Swaps in a nanobody against a Salinivirga sorting domain protein

The target is a secretion system C-terminal sorting domain-containing protein from Salinivirga cyanobacteriivorans, possibly just one domain of it.

Target sequence: MKGKIAVNPATSVPSEPTFDFTIYPNPAPRGYVTVAVPHTDGQNKVLKLYNALGQIMRTETFSSEAITVNTGLSAGAYFITVRSGEFMRSRKLEIFR

Starting nanobody: QVQLQESGGGLVQAGGSLRLSCAVSGSFARILLTDWYRQAPGKQRELVASLEIDGDTNYADSVKGRFTITRDNAKNTVYLQMNSLKPEDTAVYYCHAFILVDLATEEFYEYWGQGTQVTVSS

Co-folded model of the target and the binder:
Amino acid sequence: MKGKIAVNPATSVPSEPTFDFTIYPNPAPRGYVTVAVPHTDGQNKVLKLYNALGQIMRTETFSSEAITVNTGLSAGAYFITVRSGEFMRSRKLEIFR
Amino acid sequence: QVQLQESGGGLVQAGGSLRLSCAVSGSFARILLTDWYRQAPGKQRELVASLEIDGDTNYADSVKGRFTITRDNAKNTVYLQMNSLKPEDTAVYYCHAFILVDLATEEFYEYWGQGTQVTVSS
């Protein structure tokens, strides 16, 4: 019986954050990705793109609900942060080829 | 295997202070980006503070000037210093991070801690 680690279901899985964005395509082929931040038209947003070692590769500002970025990056794993005012979210980007 | 473990929560009177810690364990683990979120009963989870790799910080308006996020790379630990606490700060606080787990393959993953309860009494 019971070598079981106790799990608190109500506290073990946080709900989704209210601020979010999508990246497509993801995985991305060469060149371009689109980052969509629904319901944020007119809000000033800052996008940062990092490589797996934490070096910043791109910074973009935009106010539309979406931005298309020519990454110019080699294949690998990256992550993107998007900030809008006090809100921020981070997501993984995979680039192939 | 990499894990995040929050600590430092508890019961505190309004106006008091707590420091939350988020310790990252594993044979190799490098914190790339880290945040604190909180969730009060019946509310959606909200971002409290973020610390990007370049040192840039972001805070929810409700905590600006009272909370400070920091990182100790030698201890692989992230802190949230919470001053001038209010009953409205009562929530479960979650550490969140992207962590590099293998330098040679450049593998990194997203991790969430299990949460630590903060209760601020009036």

The site spans several strands and their adjoining loops. The target's strands offer aromatic and hydrophobic surface (Tyr50, Phe79, Met88), small hydroxyl groups (Thr81, Ser90) and positive charges (Lys48, Arg83, Lys92), beside a loop that includes Asn51 to Gly54. Numbering is sequential along each chain and follows no antibody scheme.

Nothing here is measured: the structures and outcomes all come from computational prediction. Each variant applies one or more swaps to the working design, the best nanobody so far.

1. Leu32→His/Asp35→Ser/Glu52→Asp. By the model's reckoning, this variant is a much weaker binder than the starting design, which stays in place. At the start, binder Leu32 rests on target Phe79, Asp35 grazes target Met88, and Glu52 forms a salt bridge with target Lys48 and hydrogen bonds with Tyr50 and Thr81. The shorter aspartate may not reach those partners, but the variant has no reliable pose to inspect.

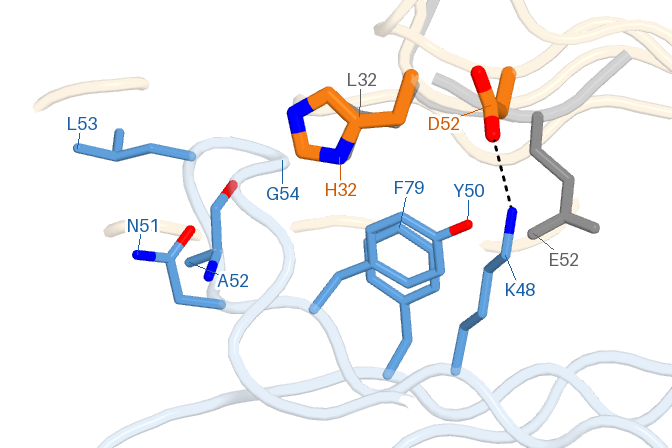
Leu32→His and Glu52→Asp near target Lys48, Tyr50 and Phe79, with old side chains gray, new ones orange and target residues blue. Only one of the repeated predictions is pictured each time, with dashes for its possible hydrogen bonds; some don't hold up in repeat predictions, and the text doesn't count them.

2. Leu33→Val/Leu100→Met/Glu106→Met. The prediction marks this as probably a worse binder, and it is dropped. Binder Leu33 in CDR1 lies against target Phe79, while in CDR3 Leu100 brushes target Ala52 and Leu53, and Glu106 leans on that same alanine. The variant cannot be placed with confidence, so the contacts leave the loss unexplained.

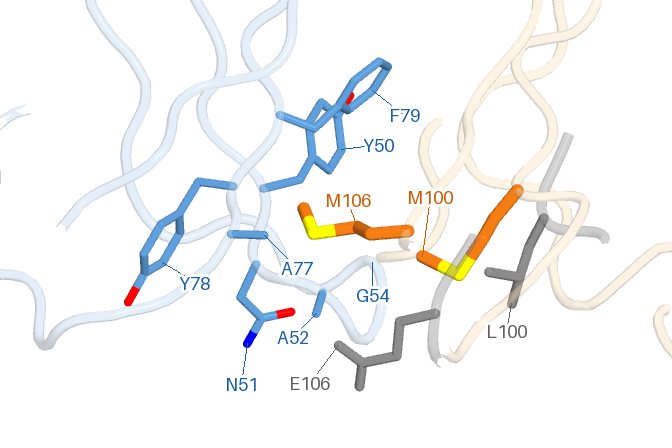
Glu106→Met and Leu100→Met near target Ala52, Ala77 and Phe79.

3. Glu52→Tyr/Thr57→Val/Glu106→Asp. In terms of predicted binding, this is a step backward, so the starting design stays. No dependable pose emerges. Tyrosine gives up the charge that binder Glu52 presents to target Lys48 and may crowd the site. Binder Thr57 bonds to target Arg83 through its backbone, which valine could also do, and aspartate shortens the side chain touching target Ala52.

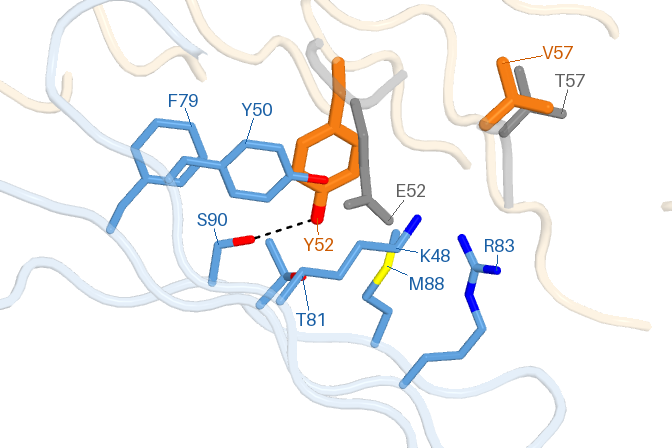
Glu52→Tyr and Thr57→Val near target Lys48, Tyr50, Thr81 and Arg83.

4. Leu32→Phe. This form of the binder is predicted to grip the target more tightly and becomes the working design. Leucine touches only target Phe79, whereas phenylalanine also reaches Tyr50, Asn51, Ala52 and Gly54. The broad ring probably fills the space between the target's aromatics and its loop. The pose shifts, bringing binder Arg30 onto target Leu53 and the Ala52 backbone, while some framework contacts with target Ser15, Pro17 and Thr18 lapse.

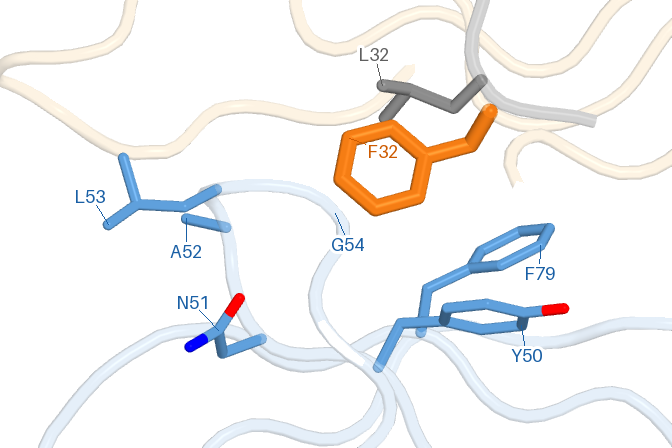
Leu32→Phe among target Tyr50, Asn51, Ala52, Gly54 and Phe79.

5. Glu52→Ser/Tyr109→Asn. Relative to the working design, the pair makes a better binder in the model, and both swaps carry forward. Serine surrenders glutamate's salt bridges with target Lys48 and Arg83 and its hydrogen bonds with Tyr50 and Thr81. Binder position 109 has no lasting contact either way. In the shifted pose, binder Leu33 leaves target Phe79 and meets Arg89, but the contacts do not readily explain the gain.

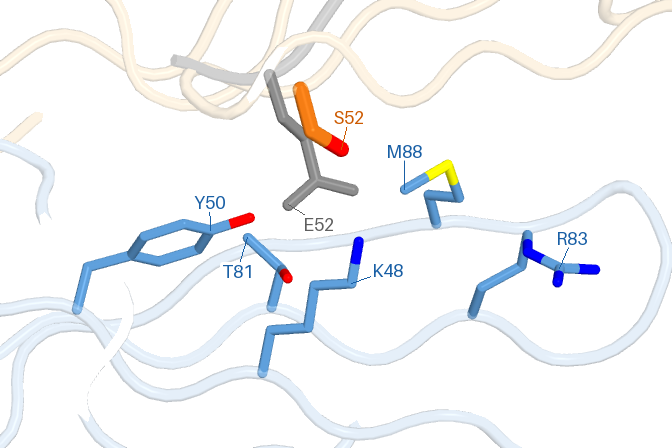
Glu52→Ser near target Lys48, Tyr50, Thr81, Arg83 and Met88.

6. Asp54→Leu/Asn58→Tyr. The computed verdict is strongly destabilizing for binding, and neither swap is kept. Binder Asp54 in CDR2 pairs with target Lys48 and hydrogen bonds to Tyr50, while binder Asn58 lies against target Arg83. Leucine can make neither of aspartate's polar links, a plausible cause, although the swaps come together and yield no trustworthy pose.

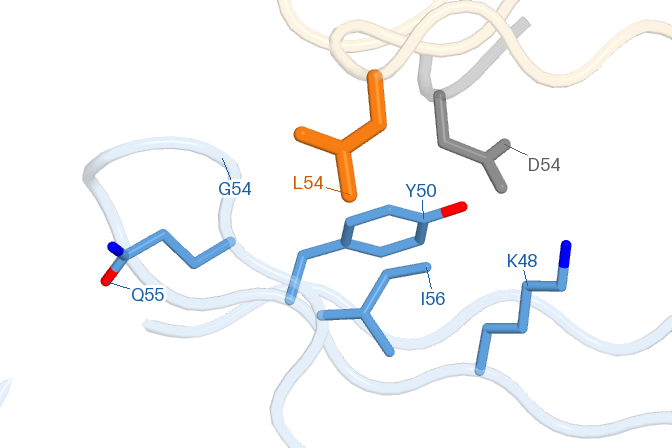
Asp54→Leu near target Lys48, Tyr50 and Ile56.

7. Ala104→Ser. By the model's reckoning, this variant binds about as well as the working design, which keeps its alanine. Neither residue at this CDR3 position holds a steady contact with the target, so the added hydroxyl seems to have nothing to act on.

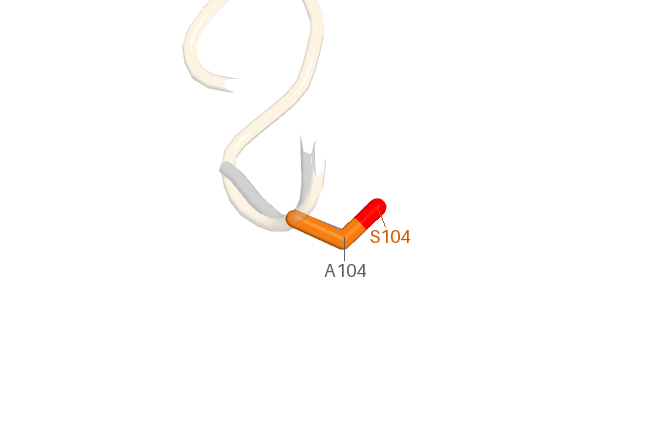
Ala104→Ser, with no target residue close enough to draw.

8. Phe98→Leu. As modelled, this is probably a much worse binder, and it is set aside. Binder Phe98 in CDR3 sits against target Arg89 and Ser90, and with leucine the complex has no convincing arrangement. Both side chains are hydrophobic, which suggests that the ring's size or flat shape matters.

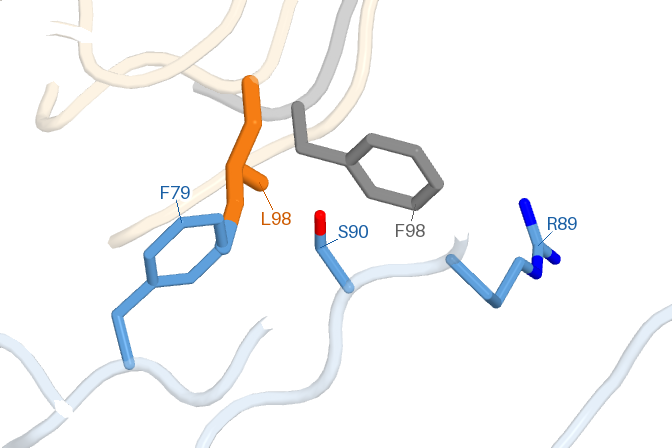
Phe98→Leu near target Phe79, Arg89 and Ser90.

9. Phe98→Asn/Glu110→Gln. For predicted binding, the pair is a step back from the working design and is not kept. In a shifted pose, binder Asn98 touches target Phe79 and hydrogen bonds to Ser90, while neutral Gln110 on the binder loses the salt bridge to target Arg89. The new bond apparently does not repay the loss of the ring, the charge or both.

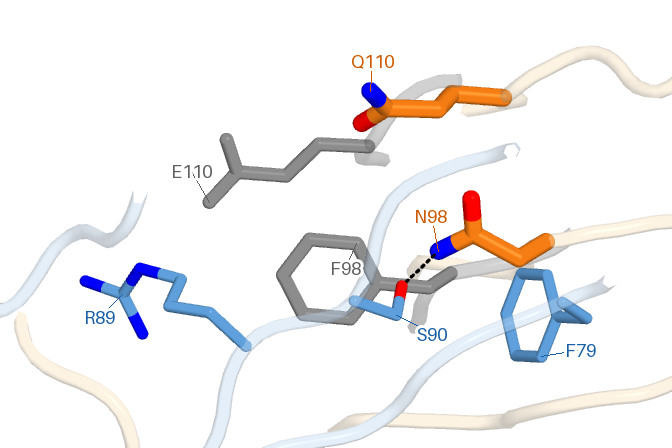
Phe98→Asn and Glu110→Gln near target Phe79, Arg89 and Ser90.

10. Phe32→Pro. This form is expected to hold the target far less tightly, so phenylalanine stays. The binder adopts a different pose in which proline keeps target Phe79 but loses Tyr50, Ala52 and Gly54. Proline probably cannot span that surface, and its constrained backbone may also reshape CDR1.

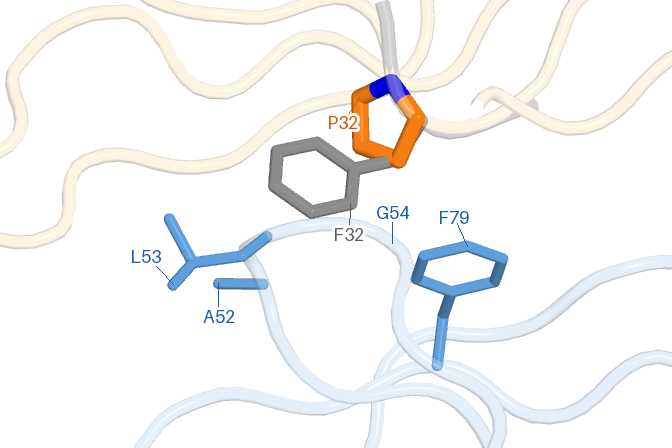
Phe32→Pro near target Ala52, Leu53, Gly54 and Phe79, with the old binder laid onto the new pose.

11. Phe32→His/Asp54→Thr/Phe108→Lys. Relative to the working design, these swaps make a far poorer predicted binder and are dropped. They put a polar ring between target Tyr50 and Phe79, remove a negative charge beside target Lys48, and replace a ring lying on target Phe79 and Ser90 to Lys92. The new lysine might repel target Lys92, but with the pose unresolved, each cause remains a guess.

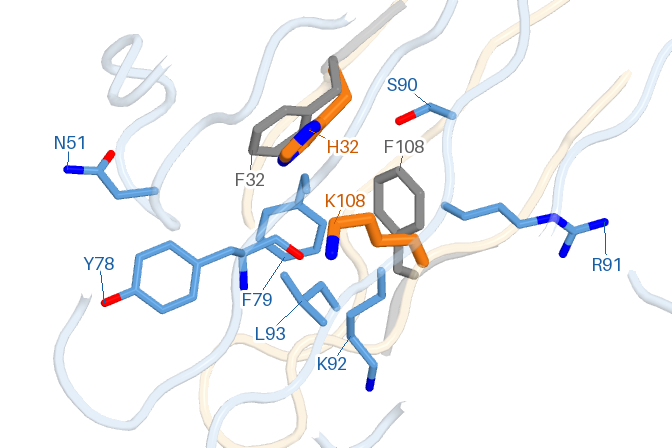
Phe32→His and Phe108→Lys near target Asn51, Phe79 and Lys92, with the variant laid onto the earlier design's pose.

12. Asn58→Tyr/Thr105→Tyr. The modelled verdict is destabilizing for binding, and the working design stands. As the pose shifts, binder Tyr58 stays on target Arg83 and adds a hydrogen bond to the target's Gly85 backbone. Binder position 105 loses only a glancing touch on target Lys92. These contacts do not account for the decline.

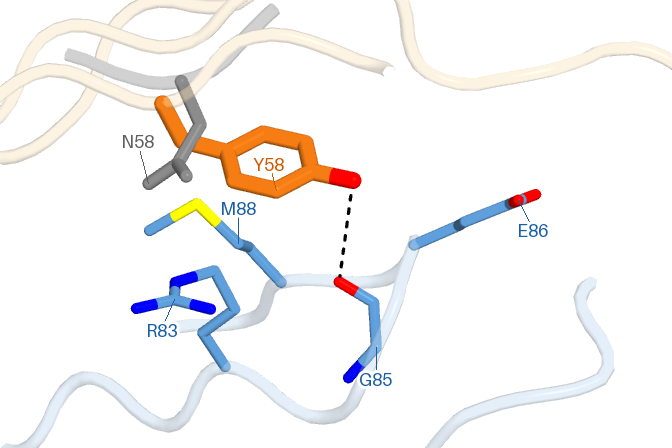
Asn58→Tyr near target Arg83, Gly85, Glu86 and Met88.

13. Phe32→Ile/Asn58→Tyr/Glu110→Tyr. The model reckons this variant a much weaker binder, and it goes no further. Binder Ile32 retains only target Phe79. In the shifted pose, binder Tyr58 hydrogen bonds to target Glu86, and Tyr110 trades the salt bridge with target Arg89 for a bond to the Ser90 backbone. Thinner packing at position 32 likely contributes, though it is not isolated here.

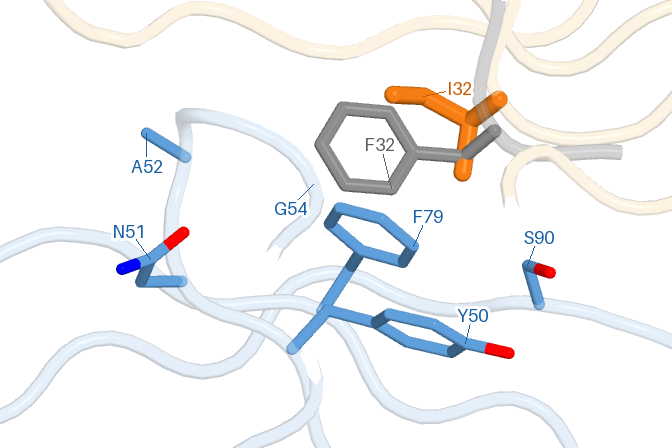
Phe32→Ile near target Tyr50, Ala52, Gly54 and Phe79.

14. Phe32→Met/Ile53→Leu/Ala104→Asp. The prediction points to a much worse binder, and the swaps are discarded. Binder Met32 touches target Ala52, Leu53 and Phe79, but binder positions 32 and 53 both lose target Tyr50. Binder Asp104 finds no regular partner, and Arg30 lets go of the target loop as the pose moves. Flexible methionine may be a poor substitute for a rigid ring.

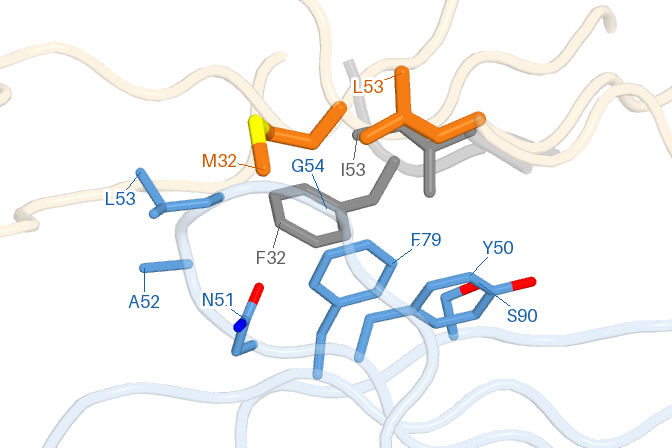
Phe32→Met and Ile53→Leu near target Tyr50, Ala52, Leu53, Gly54 and Phe79.

15. Asp54→Met/Asp56→Ser. In terms of computed binding, this is a large step backward, so both aspartates stay. Each forms a salt bridge with target Lys48, and binder Asp54 also hydrogen bonds to target Tyr50. The variant finds no credible pose, plausibly because the lysine is left without either acidic partner.

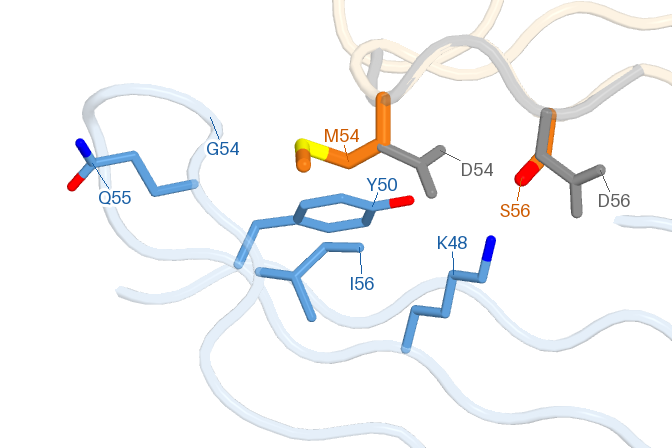
Asp54→Met and Asp56→Ser near target Lys48, Tyr50 and Ile56, with the variant laid onto the earlier design's pose.

16. Arg30→Met/Phe98→Asp/Glu106→Leu. This form is predicted to grip far less tightly and is not carried forward. The pose shifts, and binder Met30 still touches the target loop but loses the hydrogen bond to its Ala52 backbone. Binder Asp98 bonds to target Ser90 without the ring's packing. Binder Leu106 keeps the backbone bond to target Lys92 and removes a like charge near target Glu94, a relief that seems too small to compensate.

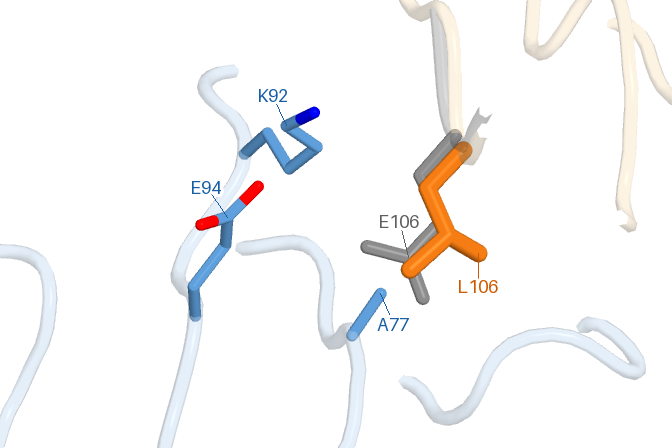
Glu106→Leu near target Ala77, Lys92 and Glu94.

17. Ser52→Glu/Phe98→His/Glu106→Ser. Relative to the working design, these swaps make a better predicted binder, and all are adopted. In a shifted pose, the binder's restored Glu52 hydrogen bonds to target Tyr50 and Thr81. Binder His98 lies against target Phe79 and Ser90 and hydrogen bonds to the latter. Binder Ser106 keeps the backbone bond to target Lys92 with no negative charge to repel Glu94. Any of these could help, and their shares cannot be separated.

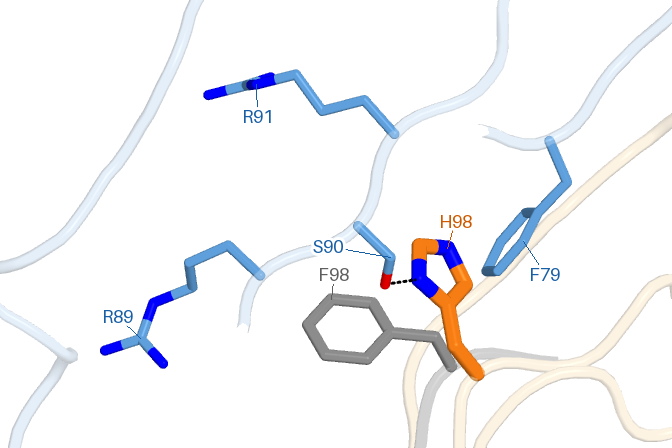
Phe98→His near target Phe79, Arg89, Ser90 and Arg91.

18. Leu33→Arg/Asp56→Asn. The predicted verdict is strongly destabilizing for binding, and the working design is unchanged. Binder Arg33 keeps target Met88 and bonds to Ser90 but loses Phe79, while binder Asn56 only skims target Lys48. Binder Glu52 now pairs with that lysine and releases its bond to target Thr81. Making the binder more positive probably sits badly with a site rich in lysine and arginine.

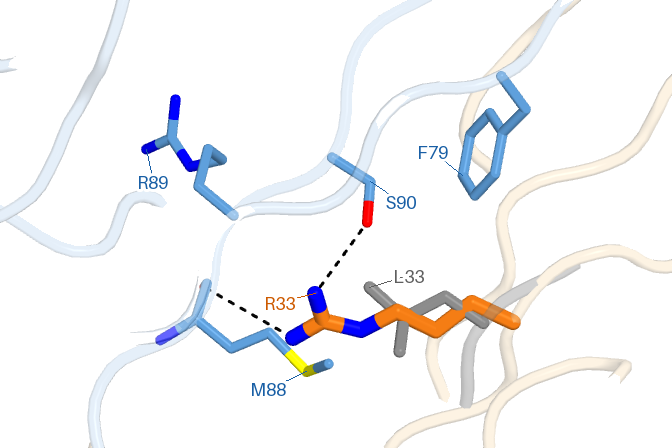
Leu33→Arg near target Phe79, Met88, Arg89 and Ser90.

19. Phe32→Met/Ile53→Leu. By the model's reckoning, this is a much weaker binder, and it is dropped. Binder Leu53 preserves isoleucine's contacts with target Tyr50 and Gly54. In the shifted pose, binder Met32 holds only target Phe79, losing Tyr50, Asn51, Ala52 and Gly54. That points toward the missing ring, although neither swap is tested alone.

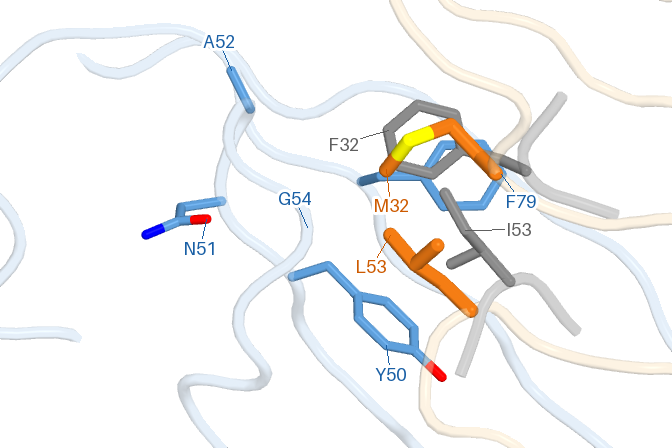
Phe32→Met and Ile53→Leu near target Tyr50, Asn51, Ala52, Gly54 and Phe79.

The best design overall is variant 17, which differs from the start by Leu32→Phe/Phe98→His/Glu106→Ser/Tyr109→Asn. It is predicted to bind far better than the starting nanobody, and its interface is modelled with confidence.

Final sequence: QVQLQESGGGLVQAGGSLRLSCAVSGSFARIFLTDWYRQAPGKQRELVASLEIDGDTNYADSVKGRFTITRDNAKNTVYLQMNSLKPEDTAVYYCHAHILVDLATSEFNEYWGQGTQVTVSS

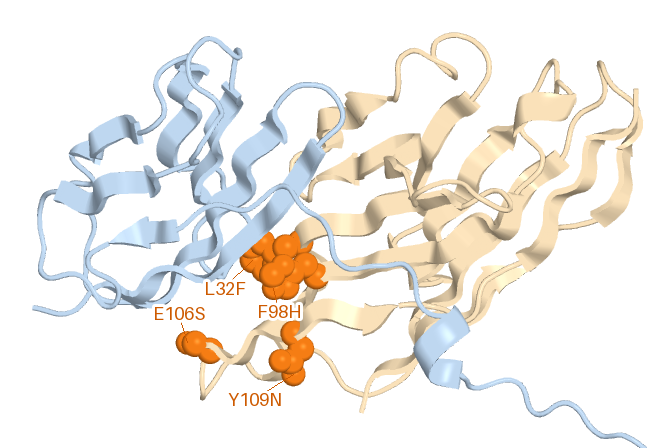
The whole final complex, with the target pale blue, the binder pale orange and side chains that differ from the start as orange spheres.

The predictions most clearly favor a large, nonpolar ring at binder position 32, spanning target Tyr50, Phe79 and the neighboring loop. Phenylalanine beats leucine and proline in single swaps, and every combination carrying histidine, isoleucine or methionine there fares much worse. A ring also appears preferred at binder position 98, beside target Ser90: phenylalanine and histidine both feature in working designs, whereas leucine alone is very costly. Binder Leu33 and Phe108 complete the hydrophobic cover around target Phe79.

Around that core, the predictions favor acidic side chains at binder positions 54 and 56 facing target Lys48, though the evidence comes from combined swaps. Binder Arg30 bonds to the target loop and Asn58 to target Arg83. Binder position 52 is less settled, since glutamate and serine each appear in an improved variant. Position 106 bonds to target Lys92 through its backbone, so a small neutral side chain seems sufficient.

The changes to avoid, on these predictions, are removing the rings at binder positions 32 and 98, neutralizing the CDR2 aspartates, and putting positive charges in place of the hydrophobic residues around target Phe79. An added hydrogen bond is no assurance of improvement, as several variants gain one and are still predicted to bind less well.